The target, an archaeal DUF1922 domain-containing protein, has the sequence: MYVVVSCQRCNNLLLGDTRHRTRACPHCGLRMVLRGRRVLAKTESSQDAVAMIQELKKRDAEES

The starting antibody Fv has these VH and VL sequences: VH: QVQLKESGPGLVAPSQSLSITCTVSGFSLTDRNNNWIRQPPGKGLEWLGMITDSGITMYNSALKSRLSITKDNSKSQVFLKMNSLQTDDTARYYCARRDTGPADTFGFVYWGQGTLVTVSA VL: DIQMTQTTSSLSASLGDRVTISCRASHDEAFDVNWYQQKPDGTLKLLIYYVKNLHSGVPSRFSGSGSGTDYSLTISNLEQEDVATYFCQQSGDYPYTFGGGTKLEIK

The two are predicted to dock like this:
Amino acid sequence: MYVVVSCQRCNNLLLGDTRHRTRACPHCGLRMVLRGRRVLAKTESSQDAVAMIQELKKRDAEES
Amino acid sequence: QVQLKESGPGLVAPSQSLSITCTVSGFSLTDRNNNWIRQPPGKGLEWLGMITDSGITMYNSALKSRLSITKDNSKSQVFLKMNSLQTDDTARYYCARRDTGPADTFGFVYWGQGTLVTVSA
Amino acid sequence: DIQMTQTTSSLSASLGDRVTISCRASHDEAFDVNWYQQKPDGTLKLLIYYVKNLHSGVPSRFSGSGSGTDYSLTISNLEQEDVATYFCQQSGDYPYTFGGGTKLEIK
Repeated sequence: MYVVVSCQRCNNLLLGDTRHRTRACPHCGLRMVLRGRRVLAKTESSQDAVAMIQELKKRDAEES
Repeated sequence: QVQLKESGPGLVAPSQSLSITCTVSGFSLTDRNNNWIRQPPGKGLEWLGMITDSGITMYNSALKSRLSITKDNSKSQVFLKMNSLQTDDTARYYCARRDTGPADTFGFVYWGQGTLVTVSA
Repeated sequence: DIQMTQTTSSLSASLGDRVTISCRASHDEAFDVNWYQQKPDGTLKLLIYYVKNLHSGVPSRFSGSGSGTDYSLTISNLEQEDVATYFCQQSGDYPYTFGGGTKLEIK
């Protein structure tokens, strides 16, 4: 399952794969445990994951 | 228009230090990360590290003890320093950027032309 | 570290052919896989990001596929301008790593 979470350090949105316990933030490098992070969106589809995070990033940029 | 351009010394003797400058235009270094990648002649690509918009650095662990990445936001310049050069550090050195905004492509979209550094006695 | 392996280092094909370039990851954390074209003059260009997403301005004859540890780039209807070296790259974990490249030539 693919999830969108925010990075604890830089607050950028990132895509994680819940088959793995951790994900290093692709923006700042902080390694985070995915379990226990607030999940902003999720999908089973790797194809849909890109569109999902891009839409959330667009929405987040408009609210700032 | 986003551009990145590397400038380096060309020829360096073994055991000395390498310094390369990446000059960027079309964006601010306070808004985007910058990455360093090298390619030895006839070989593949190796990611060296990055410096973030906020100044956090991340290094390839294989090279971490010899690398330093810094930047000067006001000059739009990113600096790569590598100590203790060996002949196998001969490579073309690139700076590259991925997009982190709403249109994030997850890949390195913008590349400099690269600068060749030859390490020879 | 995640190793990315392109077992075919060189490939020769005819104009109009369909070619497939393979890339294997040592670990399935590599799920964020990208493909690059390096022209003979050394210039690098992003083709495909996140396995199968075509980058803007890239011809639709390029496509990507894969999951887990197995990834591929396909070029349909091969053209002379496709003479280049092709690299896969993973951004699933640091350090980011590239495949060794596959050099494509037209015979």

The site combines a helical face of the target, from Ser46 to Ala61, with strand residues such as Tyr2 and Leu15 and a stretch of loop and strand from His20 to Arg31. At the start, CDR-H3 and CDR-L2 meet the helix, CDR-L1 sits by His20, and CDR-L3, CDR-H1 and CDR-H2 surround the segment from Arg23 to Arg31.

Binder residues are marked VH or VL, unmarked residues belong to the target, and numbering is sequential along each chain. All structures, and all verdicts on whether an edit helps binding, are computed rather than measured. Each round starts from the best design so far, and its edits are kept only if it comes out ahead.

Round 1 combines VL Glu29→Ile in CDR-L1 with VL Gly92→Phe and VL Tyr94→Glu in CDR-L3, and the modelled interface deteriorates sharply. The original residues rest on His20, Ala24 and Gly29 and hydrogen-bond to Arg23 and the backbone of Cys25 and Pro26. The variant cannot be placed reliably on the target, so there are no new contacts to show which edit is responsible.

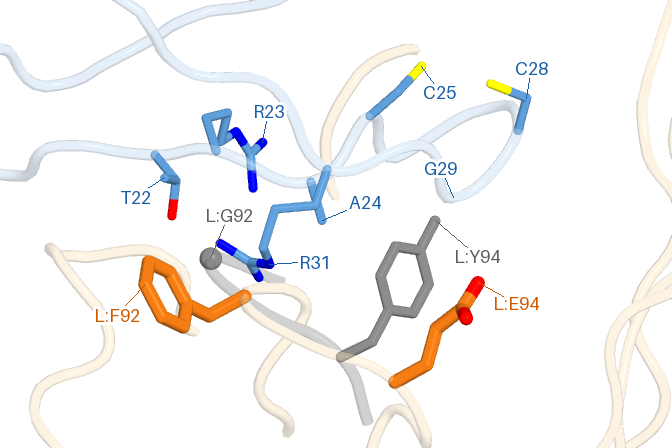
VL Tyr94→Glu and VL Gly92→Phe near Arg23, Cys25 and Arg31, with old side chains gray, new ones orange and target residues blue. Here and below, any dashes link polar atoms that lie close in one sampled model; a bond that most other predictions lack is treated as absent in the text.

Round 2 tries VH Asp104→Tyr in CDR-H3, which comes out behind in the prediction. The aspartate only grazes Gln54 and Lys57, whereas the tyrosine lies against Pro26. That added packing does not explain the setback.

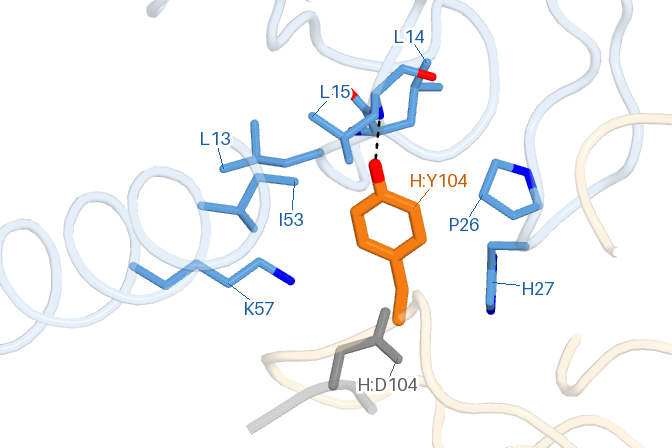
VH Asp104→Tyr with Pro26, His27, Ile53 and Lys57.

In round 3, VH Phe106→Met in CDR-H3 falls far behind in the prediction. The phenylalanine packs against Ile53, while the methionine just brushes Gln54. The pose shifts, and VL Asp28 loses its salt bridge to Arg19. A rigid ring probably seats the loop on this hydrophobic part of the helix better than a flexible chain does.

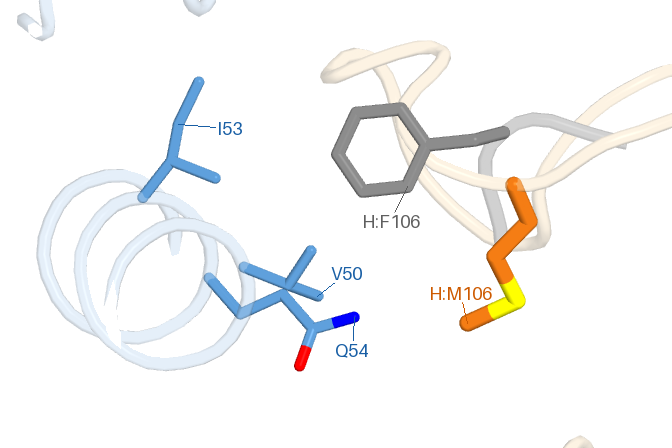
VH Phe106→Met beside Val50, Ile53 and Gln54.

Round 4 brings together VH Asp104→Glu, VL Asp32→Pro in CDR-L1 and VL Asn53→Gln in CDR-L2, and the modelled interface deteriorates greatly. All three original residues touch the target only lightly. The glutamine gains packing on Val50 and Gln54, but the glutamate finds no stable partner and the proline still only skims Arg23. Hydrogen bonds from VL Asp28 to His20 and VL Tyr94 to Cys25 disappear, as does VL Phe31's packing on Arg23. Proline may distort CDR-L1, though its effect is not isolated.

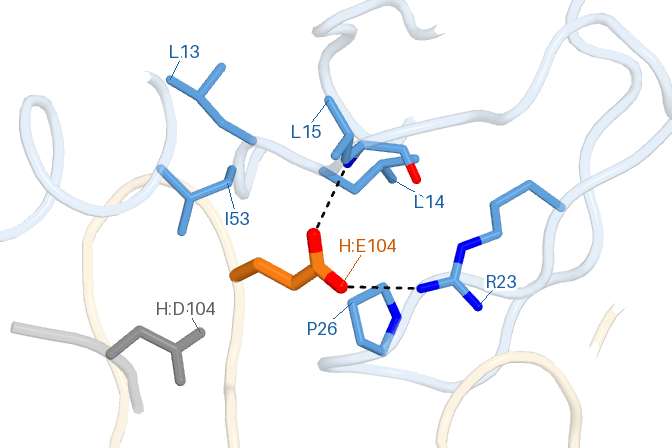
VH Asp104→Glu near Leu13, Leu15, Pro26 and Ile53, with the old binder superimposed on the new pose.

Round 5 pairs the framework edit VL Tyr49→His with VL Lys52→Arg in CDR-L2, and the modelled interface improves. The histidine, like the tyrosine, hardly reaches Val50 and Gln54. The arginine keeps the lysine's packing on Gln47 and adds a hydrogen bond to Ser46. Elsewhere, VH Phe106 reaches Leu15 and VL Asp28 gains a backbone hydrogen bond to His20, although VH Arg98 now sits near the similarly charged Lys57. Arginine's longer reach may suit this polar end of the helix, but the gain belongs to the pair. Both edits are carried forward.

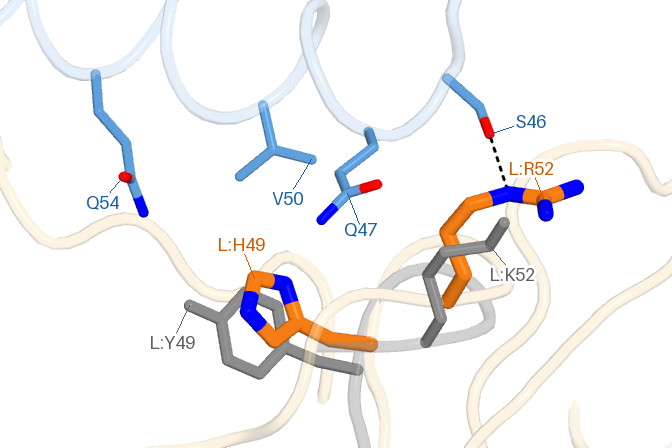
VL Lys52→Arg and VL Tyr49→His with Ser46, Gln47, Val50 and Gln54.

Round 6 applies VH Asp104→Tyr to this new background, and the prediction is essentially unchanged. Here the aspartate packs on Lys57, forms a salt bridge with it and makes a backbone hydrogen bond to Gln54. The tyrosine gives up the salt bridge, extends the packing to Ile53 and Gln54, and hydrogen-bonds to the Leu13 backbone. These changes plausibly cancel, and the aspartate stays.

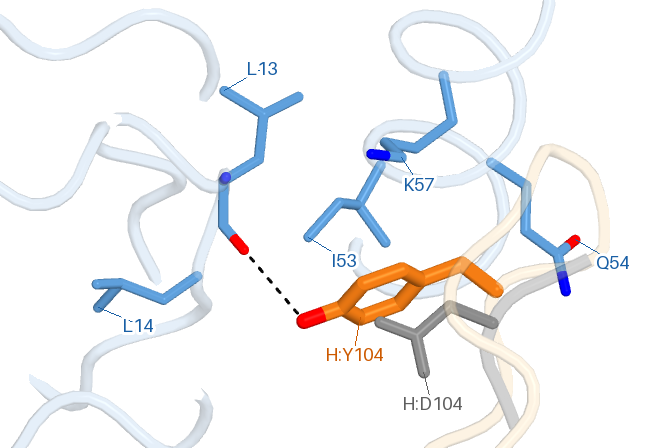
VH Asp104→Tyr with Leu13, Ile53, Gln54 and Lys57.

Round 7 joins VH Pro102→Leu in CDR-H3 to VL Glu29→Ile and VL Gly92→Phe, and comes out far behind in the prediction. Beforehand, the proline lies on Lys57 and Lys58, the glutamate on His20, and the glycine backbone bonds to Arg23. Afterwards, no dependable pose emerges. The two VL edits shared with round 1 are the natural suspects.

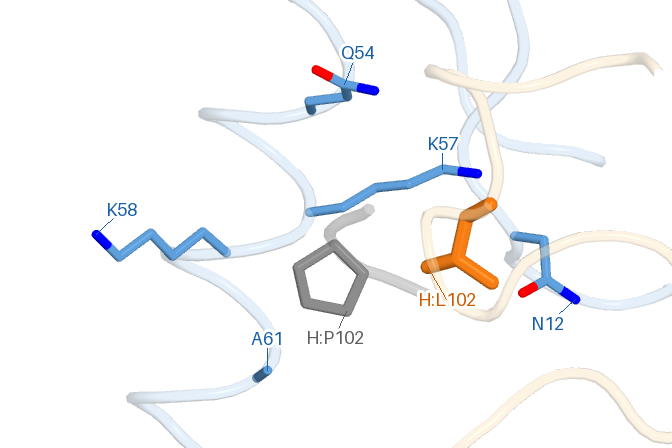
VH Pro102→Leu near Lys57, Lys58 and Ala61, with the variant superimposed on the earlier design's pose.

With VH Pro102→Ile alone in round 8, the modelled interface deteriorates. Isoleucine keeps the contact with Lys57 but not Lys58. VH Asp104 also loses its backbone bond to Gln54, and VH Phe106 leaves Leu15. These wider losses suggest that proline's constrained backbone helps shape CDR-H3.

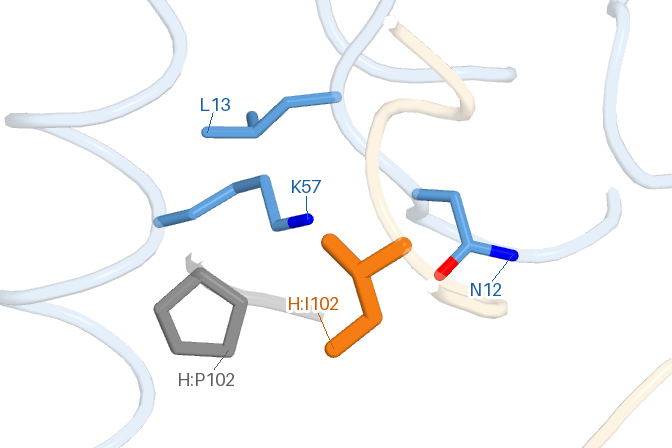
VH Pro102→Ile with Asn12, Leu13 and Lys57, the old binder overlaid on the new pose.

Round 9 makes the single edit VL Tyr94→Phe, which comes out ahead in the prediction. Removing the hydroxyl ends the hydrogen bonds to the Cys25 and Pro26 backbone, but the ring stays on Ala24 and Gly29 and now packs against Pro26. Meanwhile, VL Tyr50 trades Tyr2 for Ala49. The small, nonpolar residues around the edited ring seem to reward packing more than polar bonding. The edit joins the best design so far.

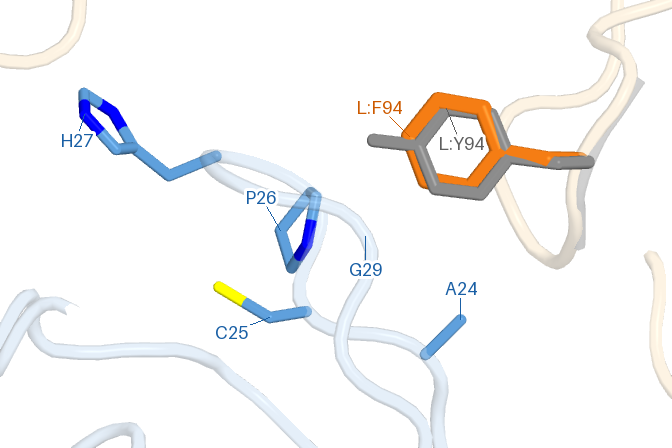
VL Tyr94→Phe beside Ala24, Cys25, Pro26 and Gly29.

Round 10 combines VH Asp104→Tyr, VL Phe31→Asp in CDR-L1 and the reversal VL Phe94→Tyr, and finishes about level in the prediction. VH Tyr104 again exchanges the Lys57 salt bridge for packing on Ile53, and VL Tyr94 recovers its hydrogen bonds. VL Asp31 gives up the ring's contacts with Tyr2, Asp17 and Arg23, bonding to His20 while lying near the negative Asp17. Undoing round 9 could be masking a gain from the other edits. None is kept.

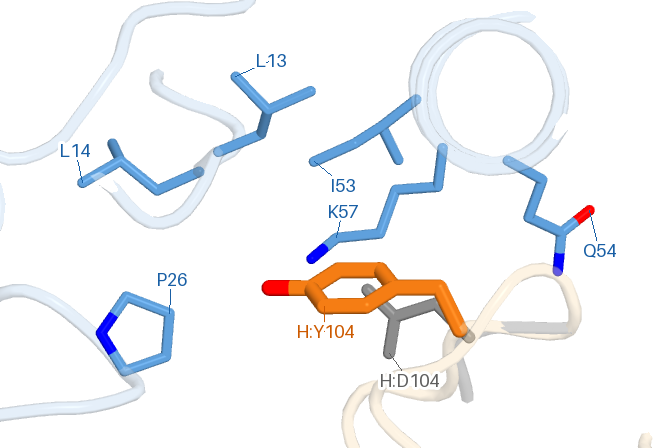
VH Asp104→Tyr among Pro26, Ile53, Gln54 and Lys57.

In round 11, VH Asn33→His in CDR-H1 makes the modelled interface deteriorate severely. Both side chains hydrogen-bond to the His27 backbone, and the histidine also packs against that residue, while VL Tyr50 moves from Ala49 to Ser46. These contacts do not account for so large a loss.

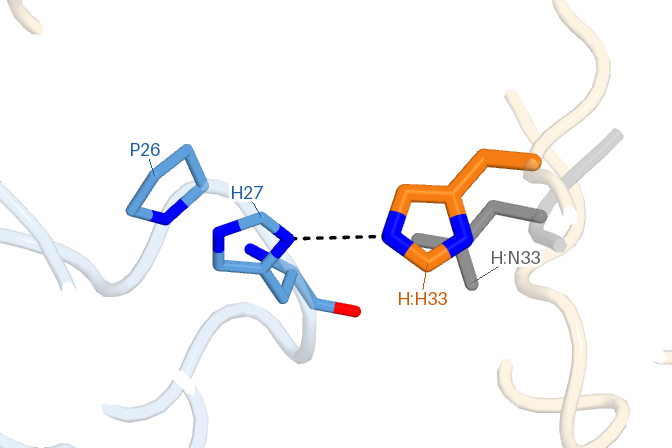
VH Asn33→His next to Pro26 and His27.

Round 12 combines VH Asp104→Tyr, VL Phe31→Asp and the CDR-L3 edit VL Tyr96→Ile, and the modelled interface improves. In place of the Lys57 salt bridge, VH Tyr104 now spans the site, packing on His27, Ile53, Gln54 and Lys57 and hydrogen-bonding to His27 and the Leu13 backbone. VL Asp31 replaces aromatic packing with a hydrogen bond to Tyr2, despite the nearby Asp17. VL Ile96 loses the tyrosine's bond to the Pro26 backbone and makes no lasting contact. VL Glu29 gains a salt bridge to Arg31 as VL Asp28 loses its own to Arg19.

The smaller residue at VL 96 may make room for VH Tyr104 to reach His27, but this design also differs from round 10 at VL 94, so no single edit can be credited. All three are carried forward.

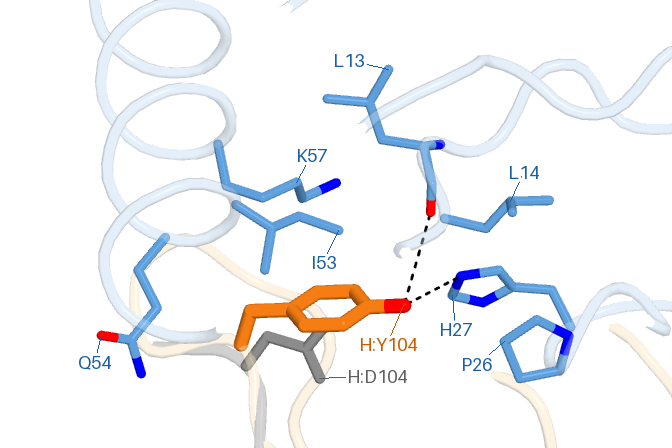
VH Asp104→Tyr with Leu13, His27, Ile53, Gln54 and Lys57.

Round 13 introduces VH Arg98→Tyr and VH Ala103→Trp in CDR-H3 with VL Ser91→Arg in CDR-L3, and lands far behind in the prediction. VH 98 remains marginal to the interface, and VL Arg91 keeps the backbone bond to Arg23 while adding contact with Pro26. The tryptophan, however, only grazes Lys57. Backbone hydrogen bonds from VH 100, 103 and 104 to the helix vanish, along with VH Pro102's packing on Lys58. The added bulk probably pries CDR-H3 away.

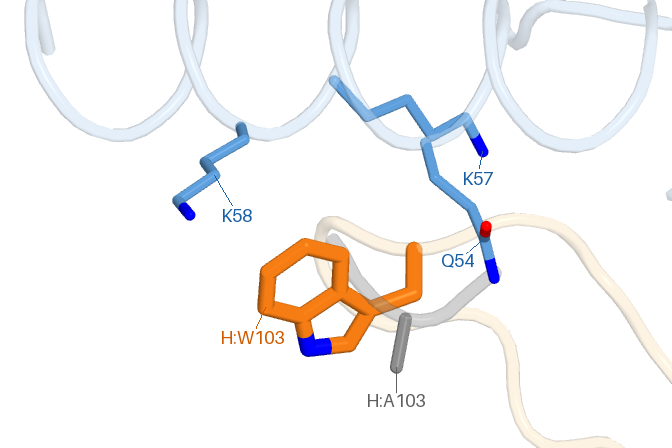
VH Ala103→Trp near Gln54, Lys57 and Lys58.

Round 14 makes the edits VH Phe106→Met, VL Glu29→Ile and VL Gly92→Asn, and the modelled interface deteriorates sharply. The phenylalanine's contacts with Leu15, Val50 and Ile53 are lost, as are the glutamate's with His20 and Arg31, and neither replacement holds on to the target. The Fv adopts a different pose, with the VL 92 backbone bonding to Val39 instead of Arg23 and Arg31. Several anchors appear to be removed at once.

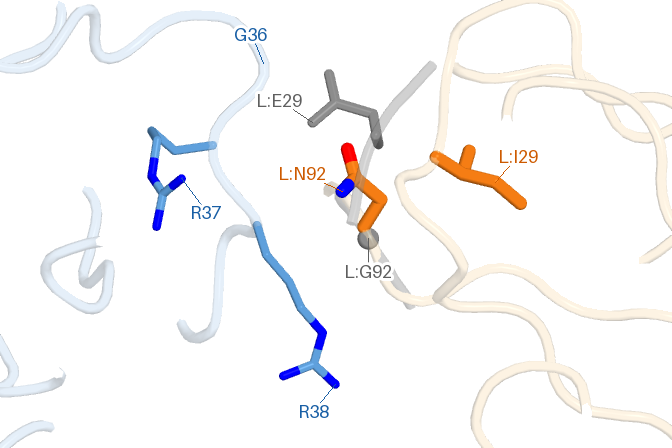
VL Gly92→Asn and VL Glu29→Ile with Gly36, Arg37 and Arg38, the old binder overlaid on the new pose.

In round 15, VL Asp28→Asn in CDR-L1 leaves the prediction about where it was. Asparagine still rests on His20 but drops the hydrogen bond, suggesting that neither this bond nor the charge matters much in this background. The aspartate is retained.

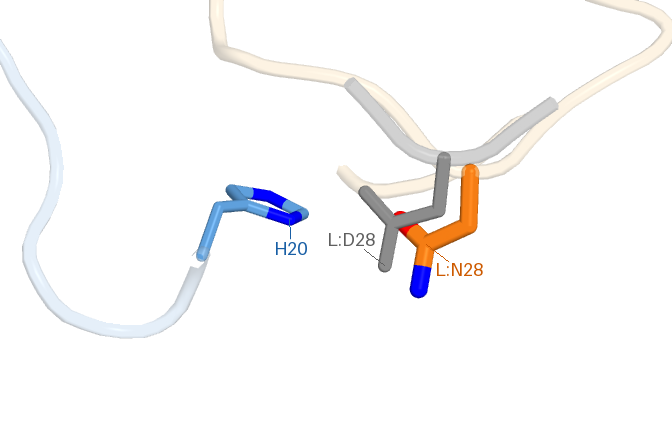
VL Asp28→Asn beside His20.

Round 16 pairs VH Asn33→Asp with VL Ser91→Lys and comes out behind in the prediction. The aspartate loses the bond to the His27 backbone, perhaps because it lacks asparagine's amide donor. The lysine preserves the backbone bond to Arg23 and adds packing on Pro26, while VH Met58 replaces VH Met50 against Cys28. Either edit could carry the cost.

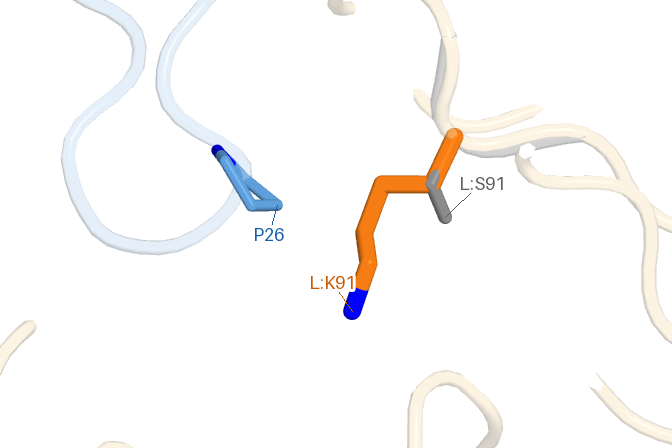
VL Ser91→Lys beside Pro26.

Round 17 combines the reversal VH Tyr104→Asp with VL Glu29→Ile, and the modelled interface deteriorates greatly. Aspartate restores the Lys57 salt bridge but abandons Leu13, His27 and Ile53, and isoleucine keeps neither of the glutamate's links to His20 and Arg31. The pose shifts, taking VH Pro102 off Lys58 and VH Phe106 off Leu15. Both edits remove contacts, and their shares cannot be separated.

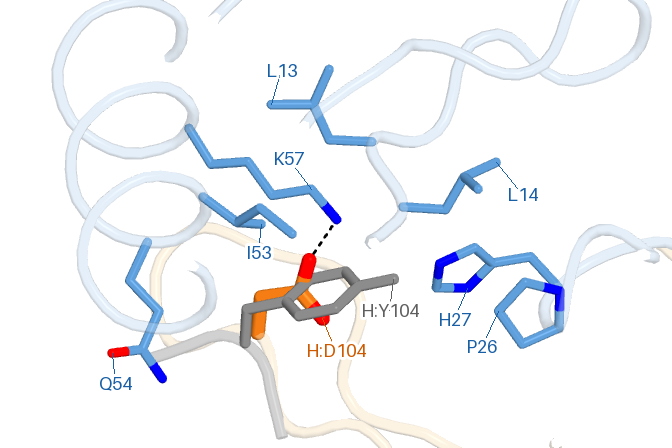
VH Tyr104→Asp with Leu13, His27, Ile53, Gln54 and Lys57.

The best design overall comes from round 12 and is far ahead of the start in the prediction, with a confidently modelled interface. It carries VH Asp104→Tyr together with VL Phe31→Asp, VL Tyr49→His, VL Lys52→Arg, VL Tyr94→Phe and VL Tyr96→Ile.

Its sequences are: VH: QVQLKESGPGLVAPSQSLSITCTVSGFSLTDRNNNWIRQPPGKGLEWLGMITDSGITMYNSALKSRLSITKDNSKSQVFLKMNSLQTDDTARYYCARRDTGPAYTFGFVYWGQGTLVTVSA VL: DIQMTQTTSSLSASLGDRVTISCRASHDEADDVNWYQQKPDGTLKLLIHYVRNLHSGVPSRFSGSGSGTDYSLTISNLEQEDVATYFCQQSGDFPITFGGGTKLEIK

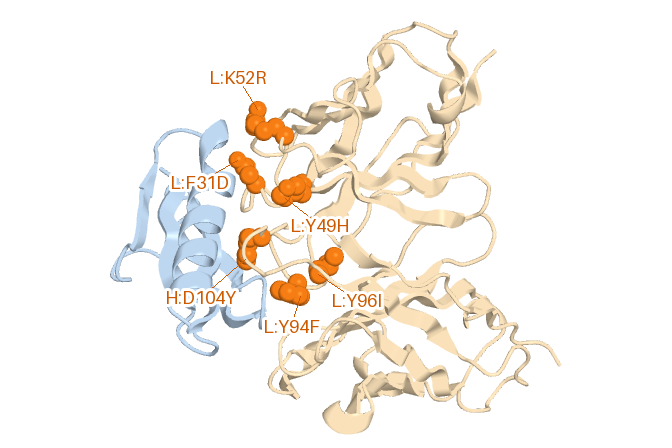
The whole final complex, with the target pale blue, the binder pale orange and side chains that differ from the start as orange spheres.

The predictions favor a binder that holds both the helix and the segment from His20 to Arg31. On the helix, they favor an aromatic ring at VH 106 over Val50, Ile53 and neighboring Leu15, proline at VH 102, and a CDR-H3 backbone close enough to bond to Gln54 and Lys57. VL Tyr50 covers the same hydrophobic patch, and VL Arg52 is favored together with VL His49. Tyrosine at VH 104 can link the helix to His27, but it depends on context: alone it is neutral or harmful, and it comes out ahead only alongside VL Asp31, VL Phe94 and VL Ile96.

On the other segment, the predictions favor phenylalanine at VL 94 against Pro26 and Gly29, and asparagine at VH 33 for the His27 backbone. The best model also meets Arg23 and Arg31 with acidic side chains at VL 29, 32 and 93 and backbone hydrogen bonds from VL 91 and 92.

The clearest choices to avoid, each tested alone, are methionine at VH 106, histidine at VH 33 and isoleucine at VH 102. Isoleucine at VL 29, replacements for VL Gly92, long basic side chains at VL 91, proline at VL 32 and bulky aromatics at VH 98 and 103 also appear only in designs that fall behind in the prediction, though always in company with other edits.